Reshaping a nanobody against a bacterial DinB family protein

The target is a bacterial DinB family protein, or possibly one domain of it: MGISASTRTRLATQLDALAVILDGGNAGLAEIRPADGGWSAKENVAHLARHAHVFLERLERLLREERPNLGTYHPEQDPEWPSWRSLSLDEALRRLRSARARLIARVDTLSDEQARRVGIHPVLGEMNVGRWLEFFLLHEAHHLYFTMRRLGQARQSPR

The starting nanobody is: QVQLQESGGGLVQPGGSLRLSCAASGSISNLVVRGWYRQAPGKQREQVATIFVFGSPNYADSVKGRFTISRDNAKNTVYLQMNSLKPEDTAVYYCNALSFGEGADELPSWGQGTQVTVSS

Predicted starting complex, target first:
């Protein structure tokens, strides 16, 4: 059971939404944190960049280890998160795009046997590589929505 | 955050049926996955069924064809319909959920569990 065409298409195109989301020279607005203590739009992009690197490591463990327990990922417990959180928008975008290119290249070389390998998420249970990619894409889509939402809040007199 | 409450457990004879319910309350708008796990005495907790917010269910091989997970989004409730029950299905059944949030990303929630006993 290889990686589906739908999954591959979304890997190749889902980040195109950022061009639309970030349109209009909004770099200054991207740094604005909401009054409720959530993240700025830039921090959501930085999180996506960091999460993509975490996922690349999860993928390498899926391919190397037998049924690894890949744990959960919590940004506030990640010792690397503070350095990623402080990136400029441009640097966060550059790292995100670089990690995406690496992920696409790795997925393009997967054999059907490799795609059947499984890893354990403590909540989602046992998932093969294809389902791990779907989880990754769902998580990314969620934070793309947060990015858009935080820019909208910043335009409406942000706190 | 998210609170989960199971109900519907009990004692049933082999071949019988039960329907478990798991109601979610609290910060439920970010829930992306719901599921059922079980733990028999002396054994590790094992996955029974999961459902993404918009995907097909996934089942453990030992329950395929006998158990069905479903959801009622209006009530924020998932169900586990358990048919053709066997003594080896005896366990505490836990529902769980996963949410996405900025600082609370991949945050799990678990219910307290409900006992299912299949015995003659």
């Amino acid at each position: 059971m290889g990686i589906s065409a739908s999954t591959r298409t979304r890997l190749a195109t889902q980040l195109d939404a950022l061009a639309v989301i970030l349109d209009g020279g909004n770099a200054g607005l991207a740094e604005i944190r909401p009054a409720d203590g959530g993240w700025s739009a830039k921090e959501n992009v930085a999180h996506l960049a960091r999460h993509a690197h975490v996922f690349l490591e999860r993928l390498e463990r899926l391919l190397r280890e037998e049924r690894p327990n890949l744990g959960t990922y919590h940004p506030e417990q990640d010792p690397e998160w503070p350095s990623w959180r402080s990136l400029s928008l441009d640097e966060a975008l550059r790292r995100l795009r670089s990690a995406r290119a690496r992920l696409i290249a790795r997925v393009d070389t997967l054999s059907d046997e490799q795609a059947r390998r499984v890893g354990i998420h403590p909540v989602l249970g046992e998932m093969n590589v294809g389902r791990w990619l779907e989880f990754f894409l769902l998580h990314e889509a969620h934070h793309l929505y947060f990015t858009m939402r935080r820019l909208g809040q910043a335009r409406q007199s942000p706190r | 955050q998210v609170q989960l409450q199971e109900s519907g457990g009990g004692l049933v004879q082999p071949g019988g049926s039960l329907r478990l319910s798991c109601a979610a309350s609290g910060s439920i708008s970010n829930l992306v996955v719901r599921g059922w796990y079980r733990q028999a005495p002396g054994k590790q907790r094992e996955q029974v069924a999961t459902i993404f917010v918009f995907g097909s269910p996934n089942y453990a091989d030992s329950v395929k064809g006998r158990f069905t997970i479903s959801r009622d989004n209006a009530k924020n409730t998932v169900y586990l319909q358990m048919n053709s029950l066997k003594p080896e299905d005896t366990a505490v059944y836990y529902c769980n959920a996963l949410s996405f949030g900025e600082g609370a990303d991949e945050l799990p929630s678990w219910g307290q569990g409900t006992q299912v006993t299949v015995s003659s």

The site combines helices bearing His47, Arg58, Phe135, Leu138 and His139 with loops around Trp39, Tyr73 and Val123. Numbering runs sequentially along each chain, without an antibody scheme. All structures and binding outcomes here come from computation rather than experiment. Each step alters the baseline, the best design so far.

1. Changing glycine 101 to asparagine and glutamate 106 to proline in CDR3 greatly reduces predicted binding. Gly101 only grazes target His143, but Glu106 forms a salt bridge with target Arg58 and hydrogen bonds to His121 and the Tyr73 backbone. Proline cannot supply these bonds, although the variant has no reliable placement and either change could be responsible.

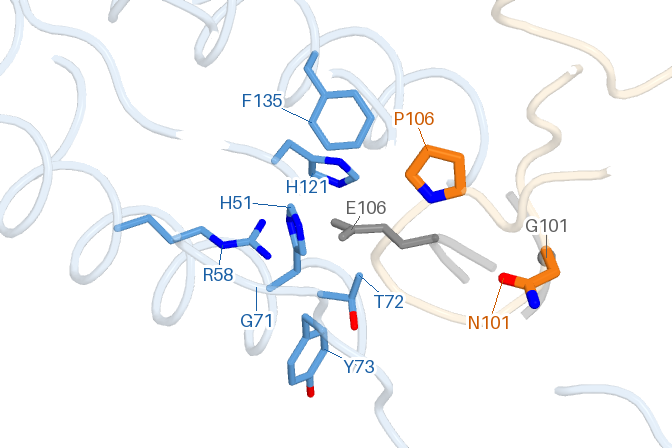
Glycine 101 to asparagine and glutamate 106 to proline, with old side chains gray, new ones orange, and target residues including Arg58 and Tyr73 blue. In every panel, a dashed line is a polar contact in that particular model; the discussion ignores those that don't recur across predictions.

2. Leucine 98 to valine in CDR3 is predicted to weaken binding. Leucine rests against target His121, Val123, Leu124 and Phe135, whereas valine reaches only Val123 and Leu124. Binder Asp105 also loses target Pro75. A short side chain branching near the backbone may fit poorly here.

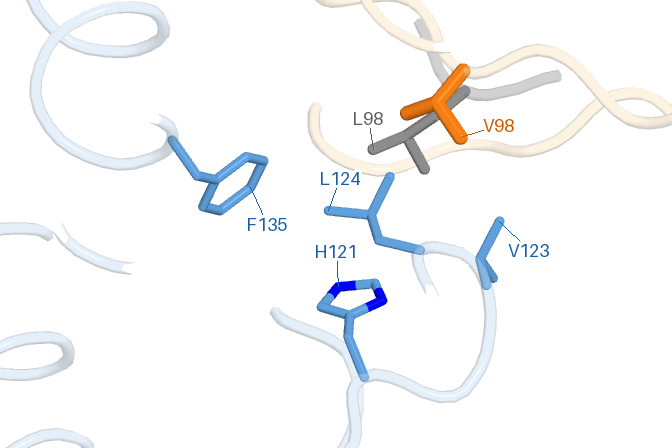
Leucine 98 to valine beside target His121, Val123, Leu124 and Phe135.

3. With valine 33 to asparagine in CDR1 and leucine 98 to methionine, predicted binding is essentially unchanged, and the baseline stays. Asn33 still meets target Leu124. Met98 gives up target His121 and Phe135 just as valine does, so those losses alone cannot explain step 2. Methionine's flexibility, Asn33 or a new contact between binder Leu107 and target His74 may compensate.

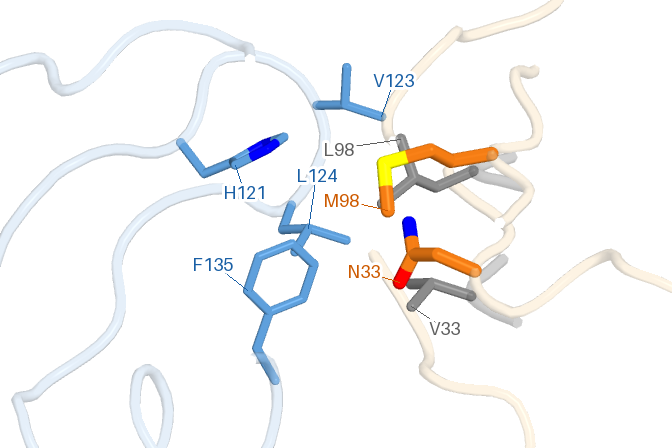
Valine 33 to asparagine and leucine 98 to methionine near target Val123 and Leu124.

4. Glutamate 102 to tyrosine with glutamate 106 to aspartate is predicted to be very harmful. In the baseline, CDR3's Glu102 pairs with target Arg150 and hydrogen bonds to Asn44 and the Trp39 backbone. Tyrosine removes that charge, while the shorter Asp106 may fall short of target Arg58. No dependable complex emerges to distinguish these explanations.

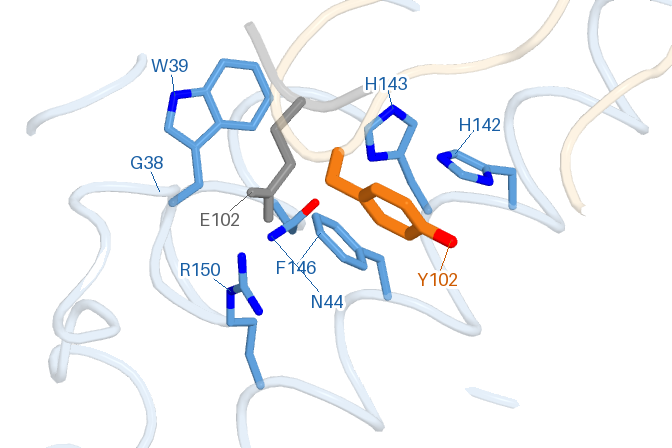
Glutamate 102 to tyrosine with target Trp39, Asn44 and Arg150.

5. Alanine 97 to proline makes the nanobody far less likely to bind, by the model. Ala97, at the base of CDR3, scarcely meets target Val123, and the variant cannot be placed with confidence. Proline may distort the backbone that supports the loop.

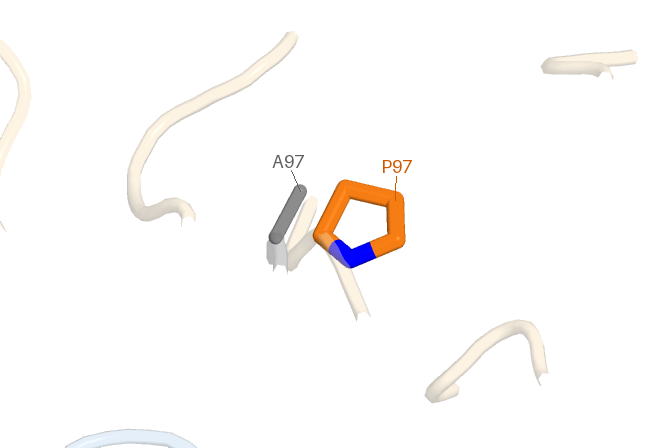
Alanine 97 to proline, with no target residue close enough to draw.

6. Glycine 103 to proline in CDR3 improves predicted binding and enters the baseline. Glycine only brushes target Trp39, Pro75 and Glu76, while the proline ring settles against Trp39 and Glu76. Binder Glu106 also gains contact with target Thr72. Added nonpolar surface and a stiffer loop plausibly both help.

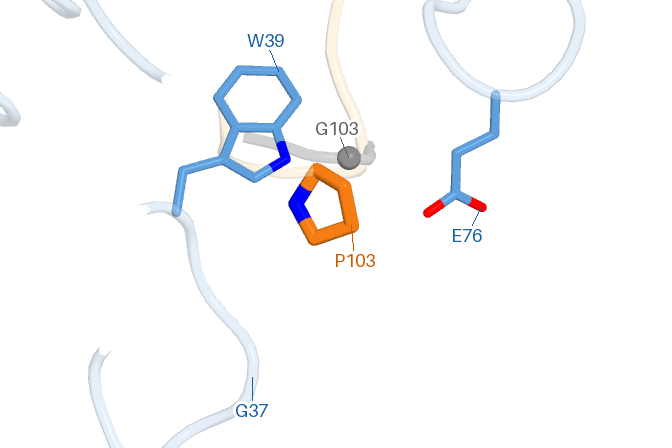
Glycine 103 to proline beside target Trp39 and Glu76.

7. Arginine 34 to methionine in CDR1 outperforms the baseline in silico and is kept. Neither side chain contacts the target consistently, but in CDR2, Ser56 gains a hydrogen bond to target Arg131 and Asn58 now lies against that arginine. The benefit is probably indirect, perhaps through altered packing within the nanobody.

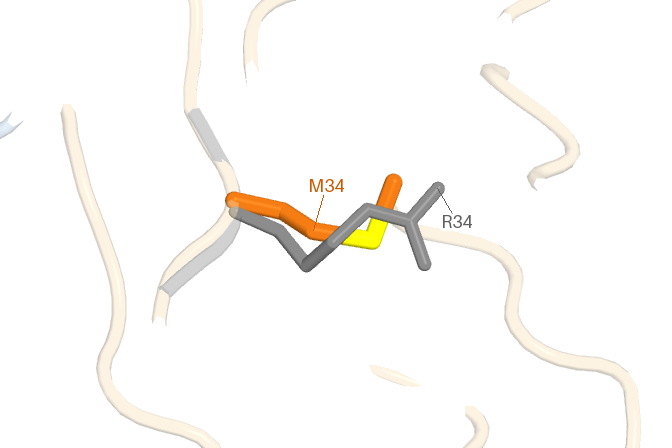
Arginine 34 to methionine, with no target residue near enough to show.

8. Valine 33 to alanine is predicted to be harmless, though without enough benefit to be adopted. The smaller side chain nearly loses target Leu124. Elsewhere, gains and losses appear to balance: for example, target Arg131 gains a hydrogen bond with binder Asn58 and loses one with Ser56.

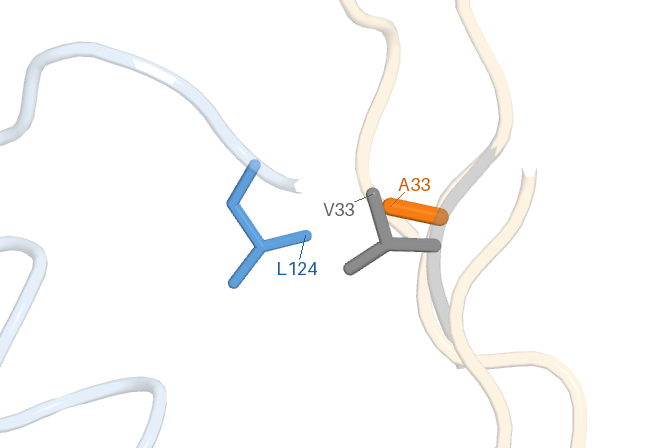
Valine 33 to alanine beside target Leu124.

9. Combining valine 33 to alanine with phenylalanine 100 to valine is predicted to strengthen binding greatly, and both changes join the baseline. In CDR3, Val100 keeps the ring's contacts with target His139 and His142 but gives up Phe135 and Leu138. Binder Glu106 gains a hydrogen bond to target His51, while Glu102 regains one to the target Trp39 backbone and loses contact with Phe146. Since Ala33 alone is neutral, Val100 appears responsible, at least alongside Ala33. Less bulk may let the loop seat its polar groups better.

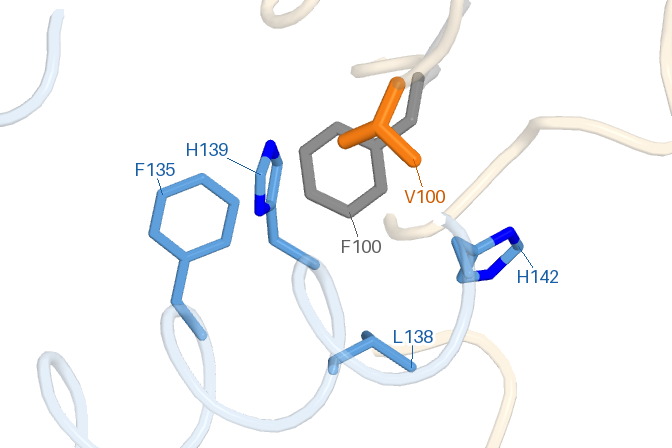
Phenylalanine 100 to valine among target Phe135, Leu138, His139 and His142.

10. Valine 32 to tyrosine in CDR1, with proline 108 to isoleucine in CDR3, sharply reduces predicted binding. Tyr32 adds target Phe135 to valine's contacts with Leu138 and His142, and Ile108 adds target Thr72 while keeping Val123. However, binder Gln47 and Thr50 lose hydrogen bonds to the target backbone at Glu126 and Leu124. Either larger residue may push the nanobody out of position.

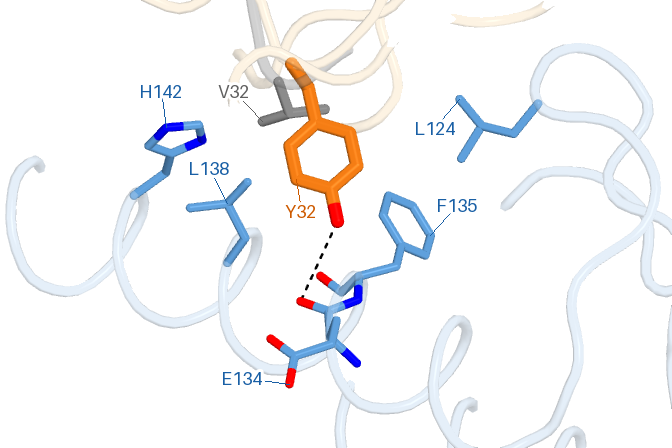
Valine 32 to tyrosine near target Phe135, Leu138 and His142.

11. Serine 29 to leucine leaves predicted binding about the same and is not retained. Both versions of this CDR1 residue merely skim target His142, suggesting a peripheral position. Binder Asn30 loses target Phe146, and Glu102 its hydrogen bond to target Asn44, at no evident cost.

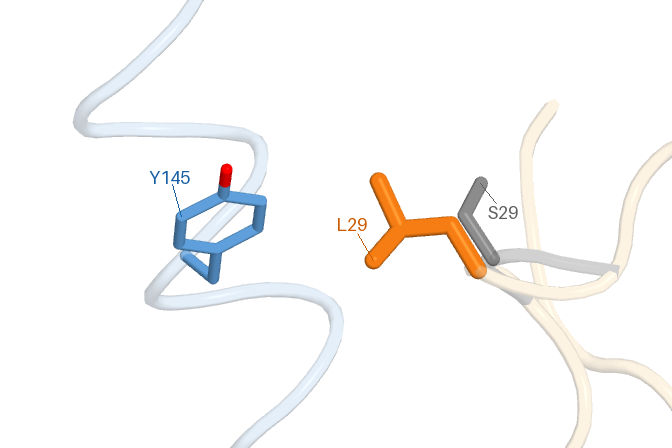
Serine 29 to leucine with target Tyr145.

12. The pairing of phenylalanine 52 to tryptophan and proline 103 to histidine badly underperforms in silico. In CDR2, Phe52 nestles among target Leu124, Arg131, Phe135 and Leu138, where tryptophan may be too large. Histidine meanwhile replaces the proline ring that meets target Trp39 and Glu76. The variant's placement is uncertain, so neither cause is established.

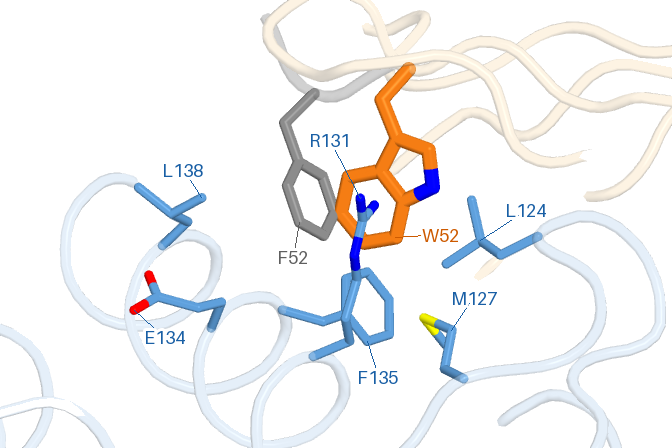
Phenylalanine 52 to tryptophan among target Leu124, Arg131, Phe135 and Leu138.

13. Phenylalanine 52 to glutamate with leucine 107 to threonine is predicted to weaken binding. Glu52 retains only a glancing contact with target Arg131, and Thr107 in CDR3 loses leucine's faint contact with target His74. A new salt bridge from binder Glu102 to target Arg149 is among several gains that fail to compensate. Lost hydrophobic packing at position 52 is a plausible cause, though it is not isolated.

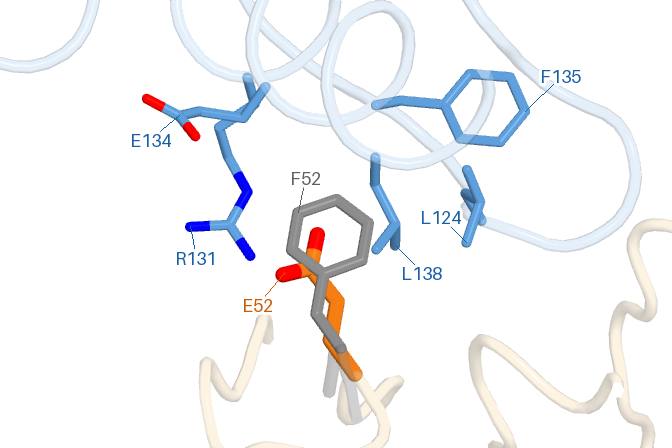
Phenylalanine 52 to glutamate near target Leu124, Arg131 and Phe135.

14. Phenylalanine 54 to leucine in CDR2, together with leucine 98 to lysine, is predicted to be severely harmful. The original residues cover target Leu138 and the patch around Val123, Leu124 and Phe135, respectively. Lysine would bring a charge into largely nonpolar surroundings, but the model finds no convincing arrangement, and Leu54 may contribute.

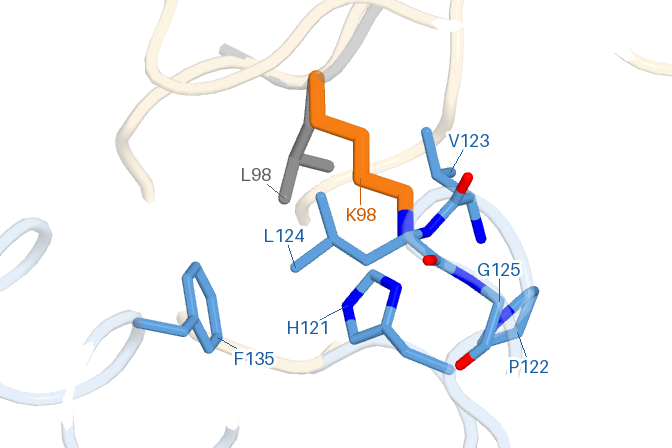
Leucine 98 to lysine, overlaid on the earlier design's pose, with target Val123, Leu124 and Phe135.

15. Serine 56 to glutamine in CDR2 makes little difference to predicted binding, so the baseline stands. The side-chain hydrogen bond to target Arg131 disappears while the backbone one persists, suggesting that the hydroxyl is dispensable.

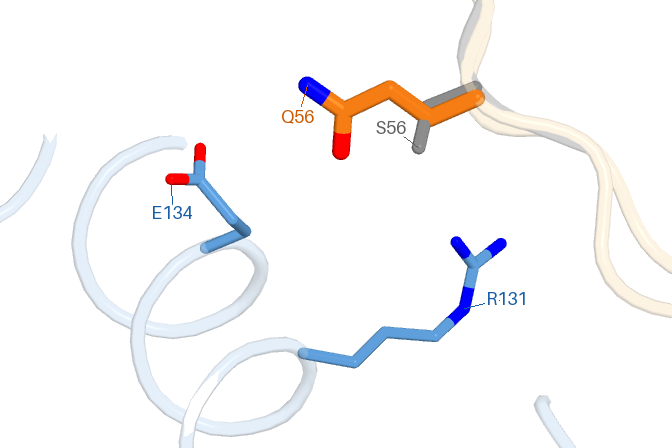
Serine 56 to glutamine beside target Arg131 and Glu134.

The best design comes from step 9 and is predicted to bind far better than the start. It carries valine 33 to alanine, arginine 34 to methionine, phenylalanine 100 to valine and glycine 103 to proline: QVQLQESGGGLVQPGGSLRLSCAASGSISNLVAMGWYRQAPGKQREQVATIFVFGSPNYADSVKGRFTISRDNAKNTVYLQMNSLKPEDTAVYYCNALSVGEPADELPSWGQGTQVTVSS

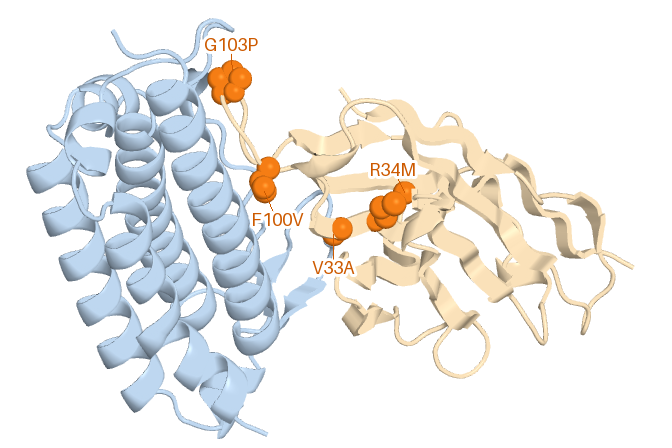
The final complex, with the target pale blue, the nanobody pale orange and its changed side chains as orange spheres.

Against this target, the predictions favor an acidic CDR3 beside closely fitted hydrophobic residues. Binder Glu102 and Glu106 pair with target Arg150 and Arg58, while Asp105, never varied here, hydrogen bonds to target His47, His139 and His143. Binder Phe52 and Leu98 cover the nonpolar patch around target Leu124 and Phe135. Polar binder residues Tyr37, Gln47, Thr50 and Asn96 hold the target backbone from Pro122 to Glu126.

In the binder, the model also prefers compact Val100 alongside Ala33, proline at 103, and methionine over arginine at 34. It disfavors proline at 97 and valine at 98. Paired changes argue, less conclusively, against disturbing Glu102 and Glu106, placing charge at 52 or 98, or adding bulk at 32, 52 or 108.